The target is peptidyl-prolyl cis-trans isomerase PIN4 from Fusarium.

Target sequence: MGKNDKKGADKGGKAKGGDKGKDAKDTKDSGSGGKAKGAQSINVRHILCEKHAKKEEALAKLNDGVKFDEVAREYSEDKARQGGSLGWKTKGSLDPKFEEVAFALETSTTNSPKFVEVKTGFGYHIIMVEGRK

Starting nanobody, numbered sequentially along the chain: EVQLLESGGGEVQPGGSLRLSCAASGSTFSSYYMSWYRQAPGKQREWVSTINPSGNTEYAESVKGRFTISRDNAKNTLYLQMSSLRAEDTAVYYCARSTSPYVRLDDEDVYWGQGTLVTVKP

Folding the sequences together gives this model.
């Protein structure tokens, strides 16, 4: 059974944004894995870059297998010293676009991260989730 | 110590407008994320809007198009212009200063104001 997203990356987005070309690139698996439906809180990390080119460099490092928290320390413009950790966040405490993709994301570890991209008014985010409850 | 003082709350009829202010003392705003949150009776505190140091903004879906966040760094003051108010906007509104665009309940680097009450009455 492969880990796959049930939809294409037709406009680069995966998180449901209401169209085929979702803004976020959603690589979420077909609903299997560690995702907890109906979770109230997630333990989330992100890499935030104001400039697209910087986010692309960070993404390249992740795709090369560099640990998520290490990439965050070098590239993130938020919580860099904490490896991008935002800690536990409840529904309603995050930007809607960020929240939608993050709550749908499977849990993973910084060594083997499952991540998704989203753009907000604060810049470009690469997001992973380490826990849910 | 940083203090945040909200003002501008009050009673308003549906469809009305209010402008909230949050004045900071103890340091400047200019390098921080500034946010508005609100809490209705019996509900959890919920995010309303955030403005980053560069002036970029984000809004909760329920207020987008009706509320406008802004900041005046020279006056160390954060604003929330609310229009087309509805009954569900009734809440105590809090401002928050943080180093992160997304505040968590137990963040130790977040400063909260005391809140200002907004009541939308028929």
């Amino acid at each position: 059974m492969g880990k796959n997203d049930k939809k294409g990356a037709d406009k680069g987005g995966k998180a449901k944004g209401g169209d085929k070309g979702k803004d976020a690139k959603d690589t979420k698996d077909s609903g299997s894995g560690g995702k907890a439906k109906g979770a109230q809180s997630i333990n989330v990390r992100h890499i935030l870059c104001e400039k697209h080119a910087k986010k692309e460099e960070a993404l390249a490092k992740l795709n090369d297998g560099v640990k998520f928290d290490e990439v965050a320390r070098e590239y993130s413009e938020d919580k860099a010293r904490q490896g991008g950790s935002l800690g536990w966040k409840t529904k309603g405490s995050l930007d809607p676009k960020f929240e939608e993709v993050a709550f749908a994301l499977e849990t993973s570890t910084t060594n083997s991260p499952k991540f998704v991209e989203v753009k907000t008014g604060f810049g470009y985010h690469i997001i992973m989730v380490e826990g849910r409850k | 110590e940083v203090q945040l003082l909200e003002s501008g709350g009050g009673e308003v009829q549906p469809g009305g407008s209010l402008r909230l202010s949050c004045a900071a003392s103890g340091s400047t705003f200019s390098s921080y994320y500034m946010s508005w949150y609100r809490q209705a009776p019996g509900k959890q505190r919920e995010w309303v809007s955030t403005i980053n140091p560069s002036g970029n903004t984000e809004y909760a879906e329920s207020v987008k198009g009706r509320f406008t966040i802004s900041r005046d760094n020279a006056k160390n003051t954060l604003y929330l212009q609310m229009s087309s108010l509805r009954a569900e906007d009734t809440a105590v509104y809090y401002c928050a200063r943080s180093t992160s665009p997304y505040v968590r309940l137990d963040d130790e680097d977040v400063y909260w104001g005391q809140g200002t009450l907004v009541t939308v009455k028929p």

All structures and binding effects described here are predictions, and none has been measured.

## Mutant 1: Y102I/V110I

In the binder's CDR3, Y102 rests against target H46, L94, D95, F98, F122 and H125, while V110 makes no lasting contact. Y102I/V110I is computed to be strongly favorable and becomes the template, the design on which further mutations are made.

I102 keeps target H46, D95, F98 and H125, adds L86, and forms a backbone hydrogen bond with D95. The binder shifts, trading some contacts for hydrogen bonds to target E50 and K79. A compact side chain may seat better in this largely hydrophobic pocket, though this mutant cannot separate the two mutations.

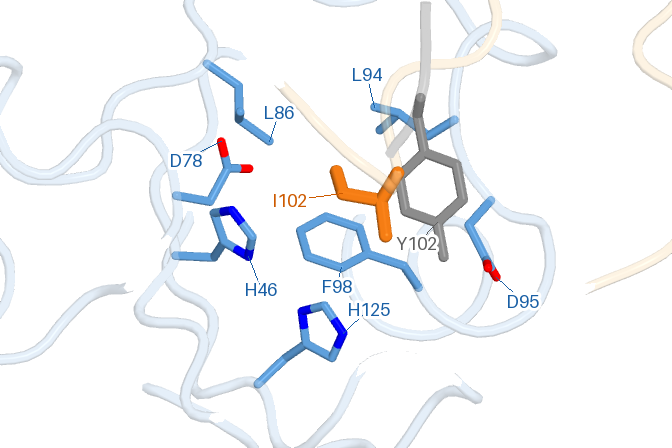
Y102I is shown with target H46, L86, D95 and F98, with the old side chain gray, the new one orange and target residues blue. Here and below, any dashes link polar atoms that lie close in one sampled model; a bond that most other predictions lack is treated as absent in the text.

## Mutant 2: Y33S

Y33 in CDR1 only grazes target L48, E77 and F122. Y33S is computed to be favorable and joins the template.

Serine makes no steady contact, but the binder moves and its I102 reaches target F122, while a few other CDR3 contacts lapse. Removing a little-used ring may let the binder settle.

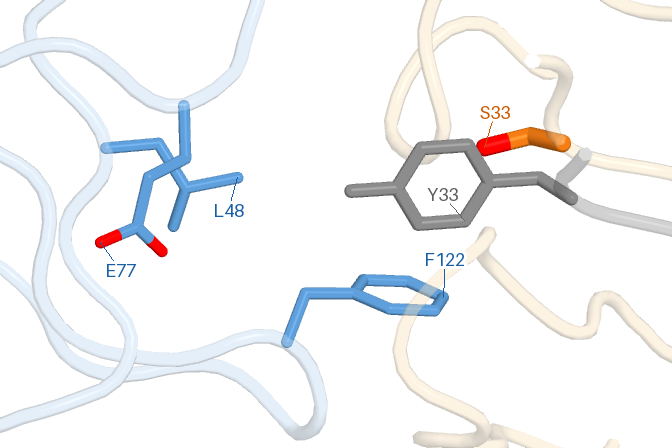
Y33S is shown with target L48, E77 and F122.

## Mutant 3: T50Y

The binder's T50, in CDR2, lies against target F122. T50Y is computed to be strongly unfavorable, so threonine stays.

Tyrosine finds no stable partner, and in the shifted binder E58 loses its hydrogen bond to the backbone of target G121. The ring is probably too large for this spot.

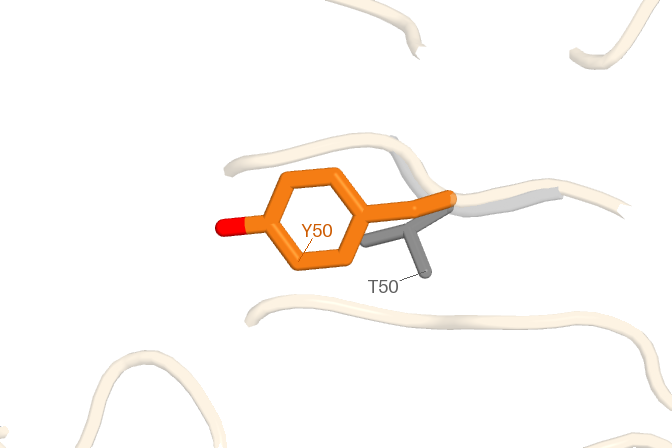
T50Y is shown, with no target residue near enough to draw.

## Mutant 4: N52Q

N52Q lengthens another CDR2 side chain that touches target F122. The change is computed to be unfavorable and is dropped.

Q52 still meets target F122, but binder N56 exchanges its contact with that ring for a hydrogen bond to target G121. The extra methylene may disturb the loop's packing.

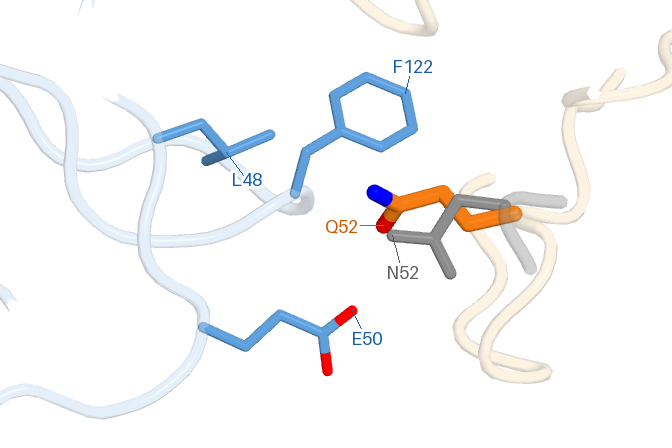
N52Q is shown with target L48, E50 and F122.

## Mutant 5: N56Y

N56 in CDR2 hydrogen-bonds to target E50 and touches F122. Computed to be strongly unfavorable, N56Y leaves the template unchanged.

Tyrosine lies against target G121 and F122 but lacks the bond to E50, and binder E58 no longer packs against G121. The ring apparently cannot replace the small amide's polar contact.

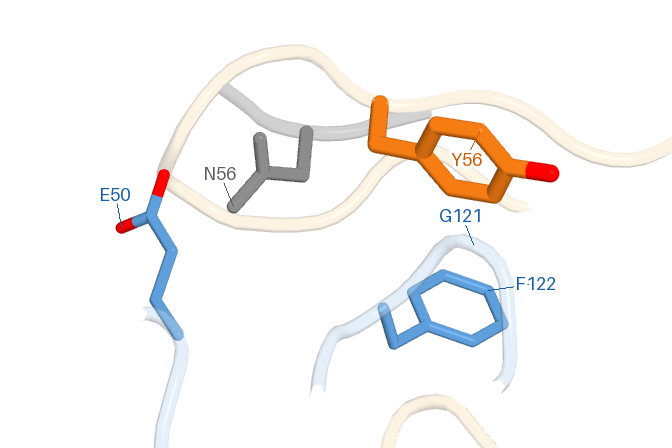
N56Y is shown with target E50, G121 and F122.

## Mutant 6: L105Y

L105 in CDR3 touches target S93, and their backbones share a hydrogen bond. L105Y is computed to be favorable and is carried forward.

Tyrosine keeps both interactions, while the binder shifts and its I102 leaves target H125. These contacts do not explain the gain.

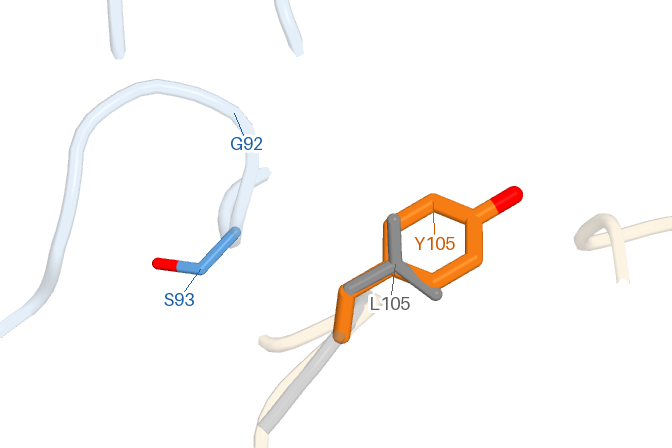
L105Y is shown with target G92 and S93.

## Mutant 7: T50S

T50S removes a methyl group from the CDR2 threonine that contacts target F122. The effect is computed to be about neutral, and the template keeps T50.

Serine only brushes F122, and the repositioned binder loses polar contacts with target E50 and K89 while gaining a contact with S93. Taken with T50Y, this suggests the position tolerates shrinking much better than added bulk.

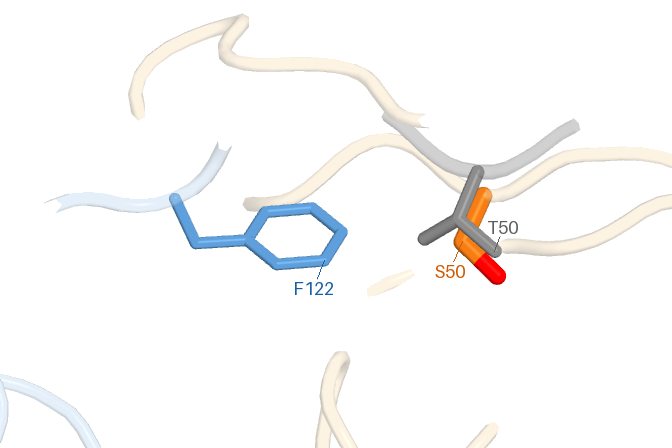
T50S is shown with target F122.

## Mutant 8: Y105W/D106T

In CDR3, Y105 contacts target S93, and D106 forms a salt bridge with target K89. Y105W/D106T is computed to be unfavorable and is set aside.

Tryptophan holds S93 and also reaches target A9, D10 and K11, whereas threonine hardly meets K89. Binder N56 loses its bond to target E50. The lost polar contacts may outweigh the new packing, but neither mutation is tested alone.

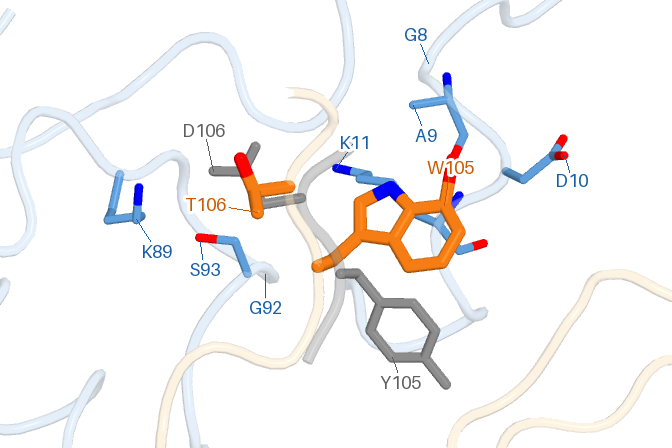
Y105W/D106T is shown with target A9, D10, K11, K89 and S93.

## Mutant 9: I102Y

I102Y restores the original CDR3 tyrosine where isoleucine now contacts target L86, D95, F98 and F122. The reversal is computed to be unfavorable, so I102 remains.

Tyrosine keeps the backbone bond to D95 and adds hydrogen bonds to target H46 and D78, but loses F122. The binder shifts, rearranging its contacts with target E50 and K79. This supports a role for isoleucine in the first mutant's gain, and suggests that fit matters more here than extra hydrogen bonds.

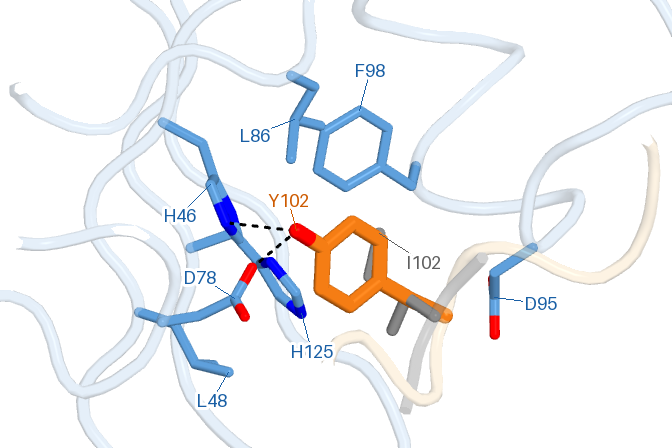
I102Y is shown with target H46, D78, L86, D95 and F98.

## Mutant 10: Y105I

Y105I puts a branched aliphatic side chain in place of the CDR3 ring beside target S93. It is computed to be unfavorable and is not kept.

Both interactions with S93 survive, but the binder moves and its R104 loses target P96. Tyrosine outperforms both leucine and isoleucine, perhaps because its ring helps position the loop.

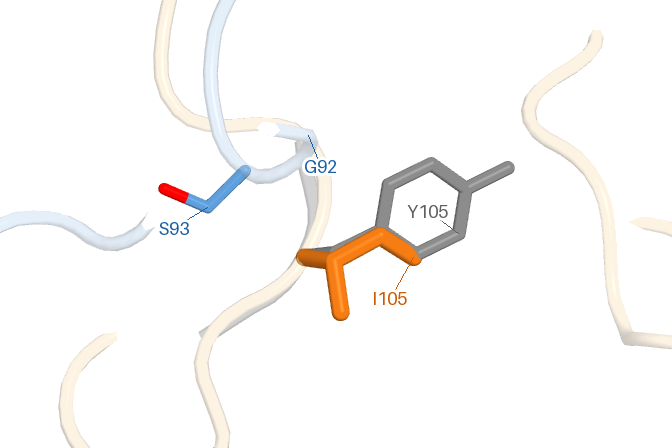
Y105I is shown with target G92 and S93.

## Mutant 11: S54D

S54 in CDR2 makes only glancing contact with target E50. S54D is computed to be strongly unfavorable, and serine is retained.

Aspartate has no steady partner. As the binder shifts, its T50 and N52 leave target F122 and its N56 loses the bond to target E50. Repulsion between the new carboxylate and that glutamate is a likely cause.

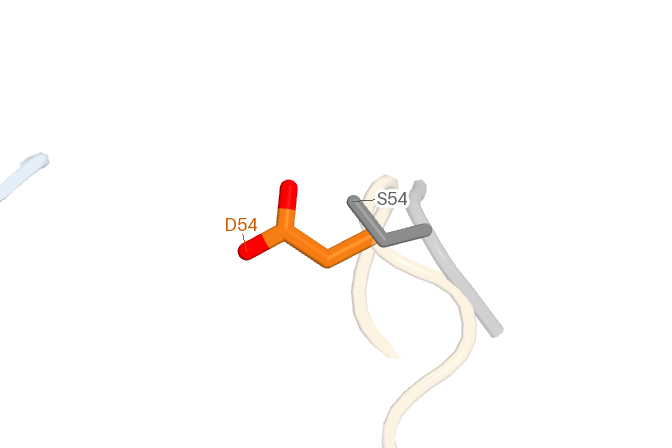
S54D is shown, with no target residue within drawing range.

## Mutant 12: I102V/R104V

In CDR3, I102 occupies the hydrophobic pocket, while R104 lies along target L94, D95 and P96, with a salt bridge to D95 and a backbone bond to S93. I102V/R104V is computed to be strongly unfavorable and is discarded.

V102 keeps all of isoleucine's partners. V104 retains S93 and L94 but loses P96 and D95. That points to the missing arginine as the main cost, although the smaller residue at 102 may contribute.

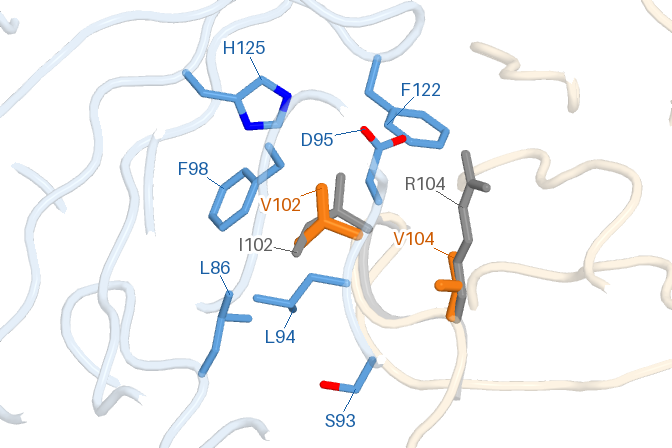
I102V/R104V is shown with target L86, S93, L94, D95, F98 and F122.

## Mutant 13: P101Y/D109E

P101 in CDR3 sits against target F122, and binder D109 forms a salt bridge with target K89. Together, P101Y/D109E is computed to be strongly unfavorable, so the template stands.

Y101 keeps F122 and adds target L48, D78 and a hydrogen bond to the E77 backbone. E109 pairs with both target K79 and K89. These richer contacts do not account for the result; losing proline's rigidity is one possible cause.

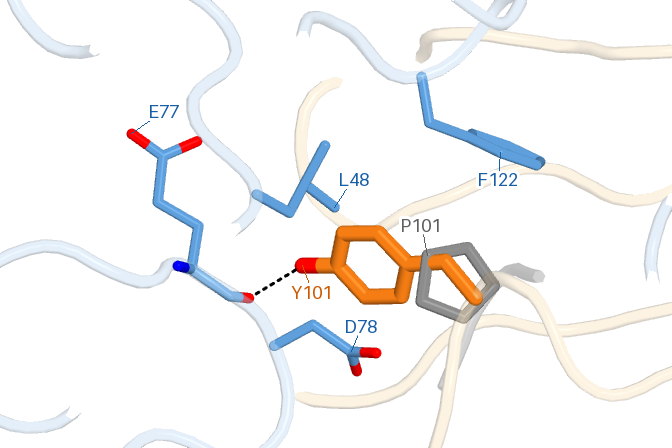
P101Y is shown with target L48, E77, D78 and F122.

## Mutant 14: T99Y/V103I

T99 in CDR3 hydrogen-bonds to target K79, and binder V103 touches target K89 and L94. T99Y/V103I is computed to make little difference and is not adopted.

Y99 bonds to K79 through its backbone and rests on K79 and target L86. I103 keeps only K89, and other contacts change as the binder moves. Gains and losses may roughly cancel.

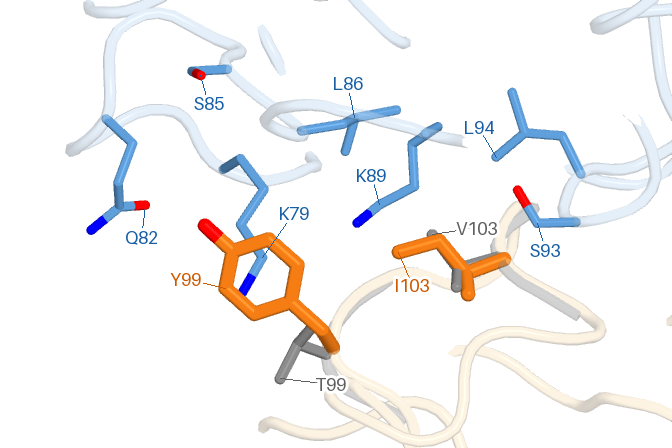
T99Y/V103I is shown with target K79, L86, K89 and L94.

## Mutant 15: S54A/S100P

S54 in CDR2 skims target E50, and S100 in CDR3 hydrogen-bonds to target D78. S54A/S100P is computed to be strongly unfavorable, and neither mutation is kept.

Alanine still skims E50. Proline contacts target K79 and L86 but gives up the bond to D78, while binder T99 loses its bond to K79 and I102 leaves L86. Proline, which cannot donate a hydrogen bond and constrains the backbone, is the likelier cause, though it is not tested alone.

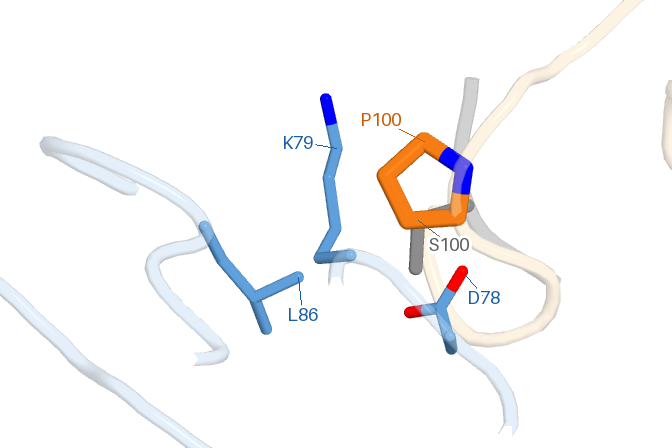
S100P is shown with target D78, K79 and L86.

## The final template

The best design carries Y33S/Y102I/L105Y/V110I. It is computed to be far more favorable than the start, and its interface is predicted with confidence.

Final sequence: EVQLLESGGGEVQPGGSLRLSCAASGSTFSSYSMSWYRQAPGKQREWVSTINPSGNTEYAESVKGRFTISRDNAKNTLYLQMSSLRAEDTAVYYCARSTSPIVRYDDEDIYWGQGTLVTVKP

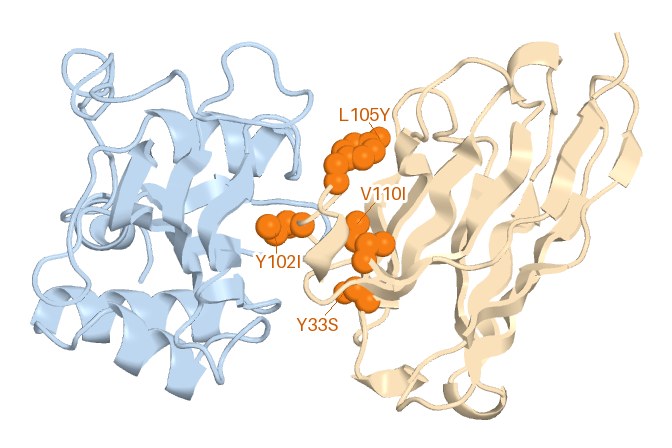
The final complex is shown with the target pale blue, the binder pale orange and the mutated side chains as orange spheres.

## What the target wants

The predictions favor a CDR3 that places a compact hydrophobe, I102, among target L86, F98 and F122, with backbone hydrogen bonds from binder 102 to target D95 and from 104 and 105 to S93. They prefer tyrosine at 105 and a small residue at CDR1 position 33.

Around this core, binder T99 and S100 hydrogen-bond to target K79 and D78, R104 pairs with target D95, and D106 and D109 pair with target K89. Keeping S100, P101, R104 and D106 appears favorable, though that evidence comes only from double mutants.

In CDR2, the predictions favor small polar residues at 50, 52 and 56 around target F122, with binder E58 reaching target G121 and K97. They disfavor tyrosine at 50 or 56, a longer amide at 52, and negative charge at 54, beside target E50. Extra contacts alone do not reliably improve predicted binding.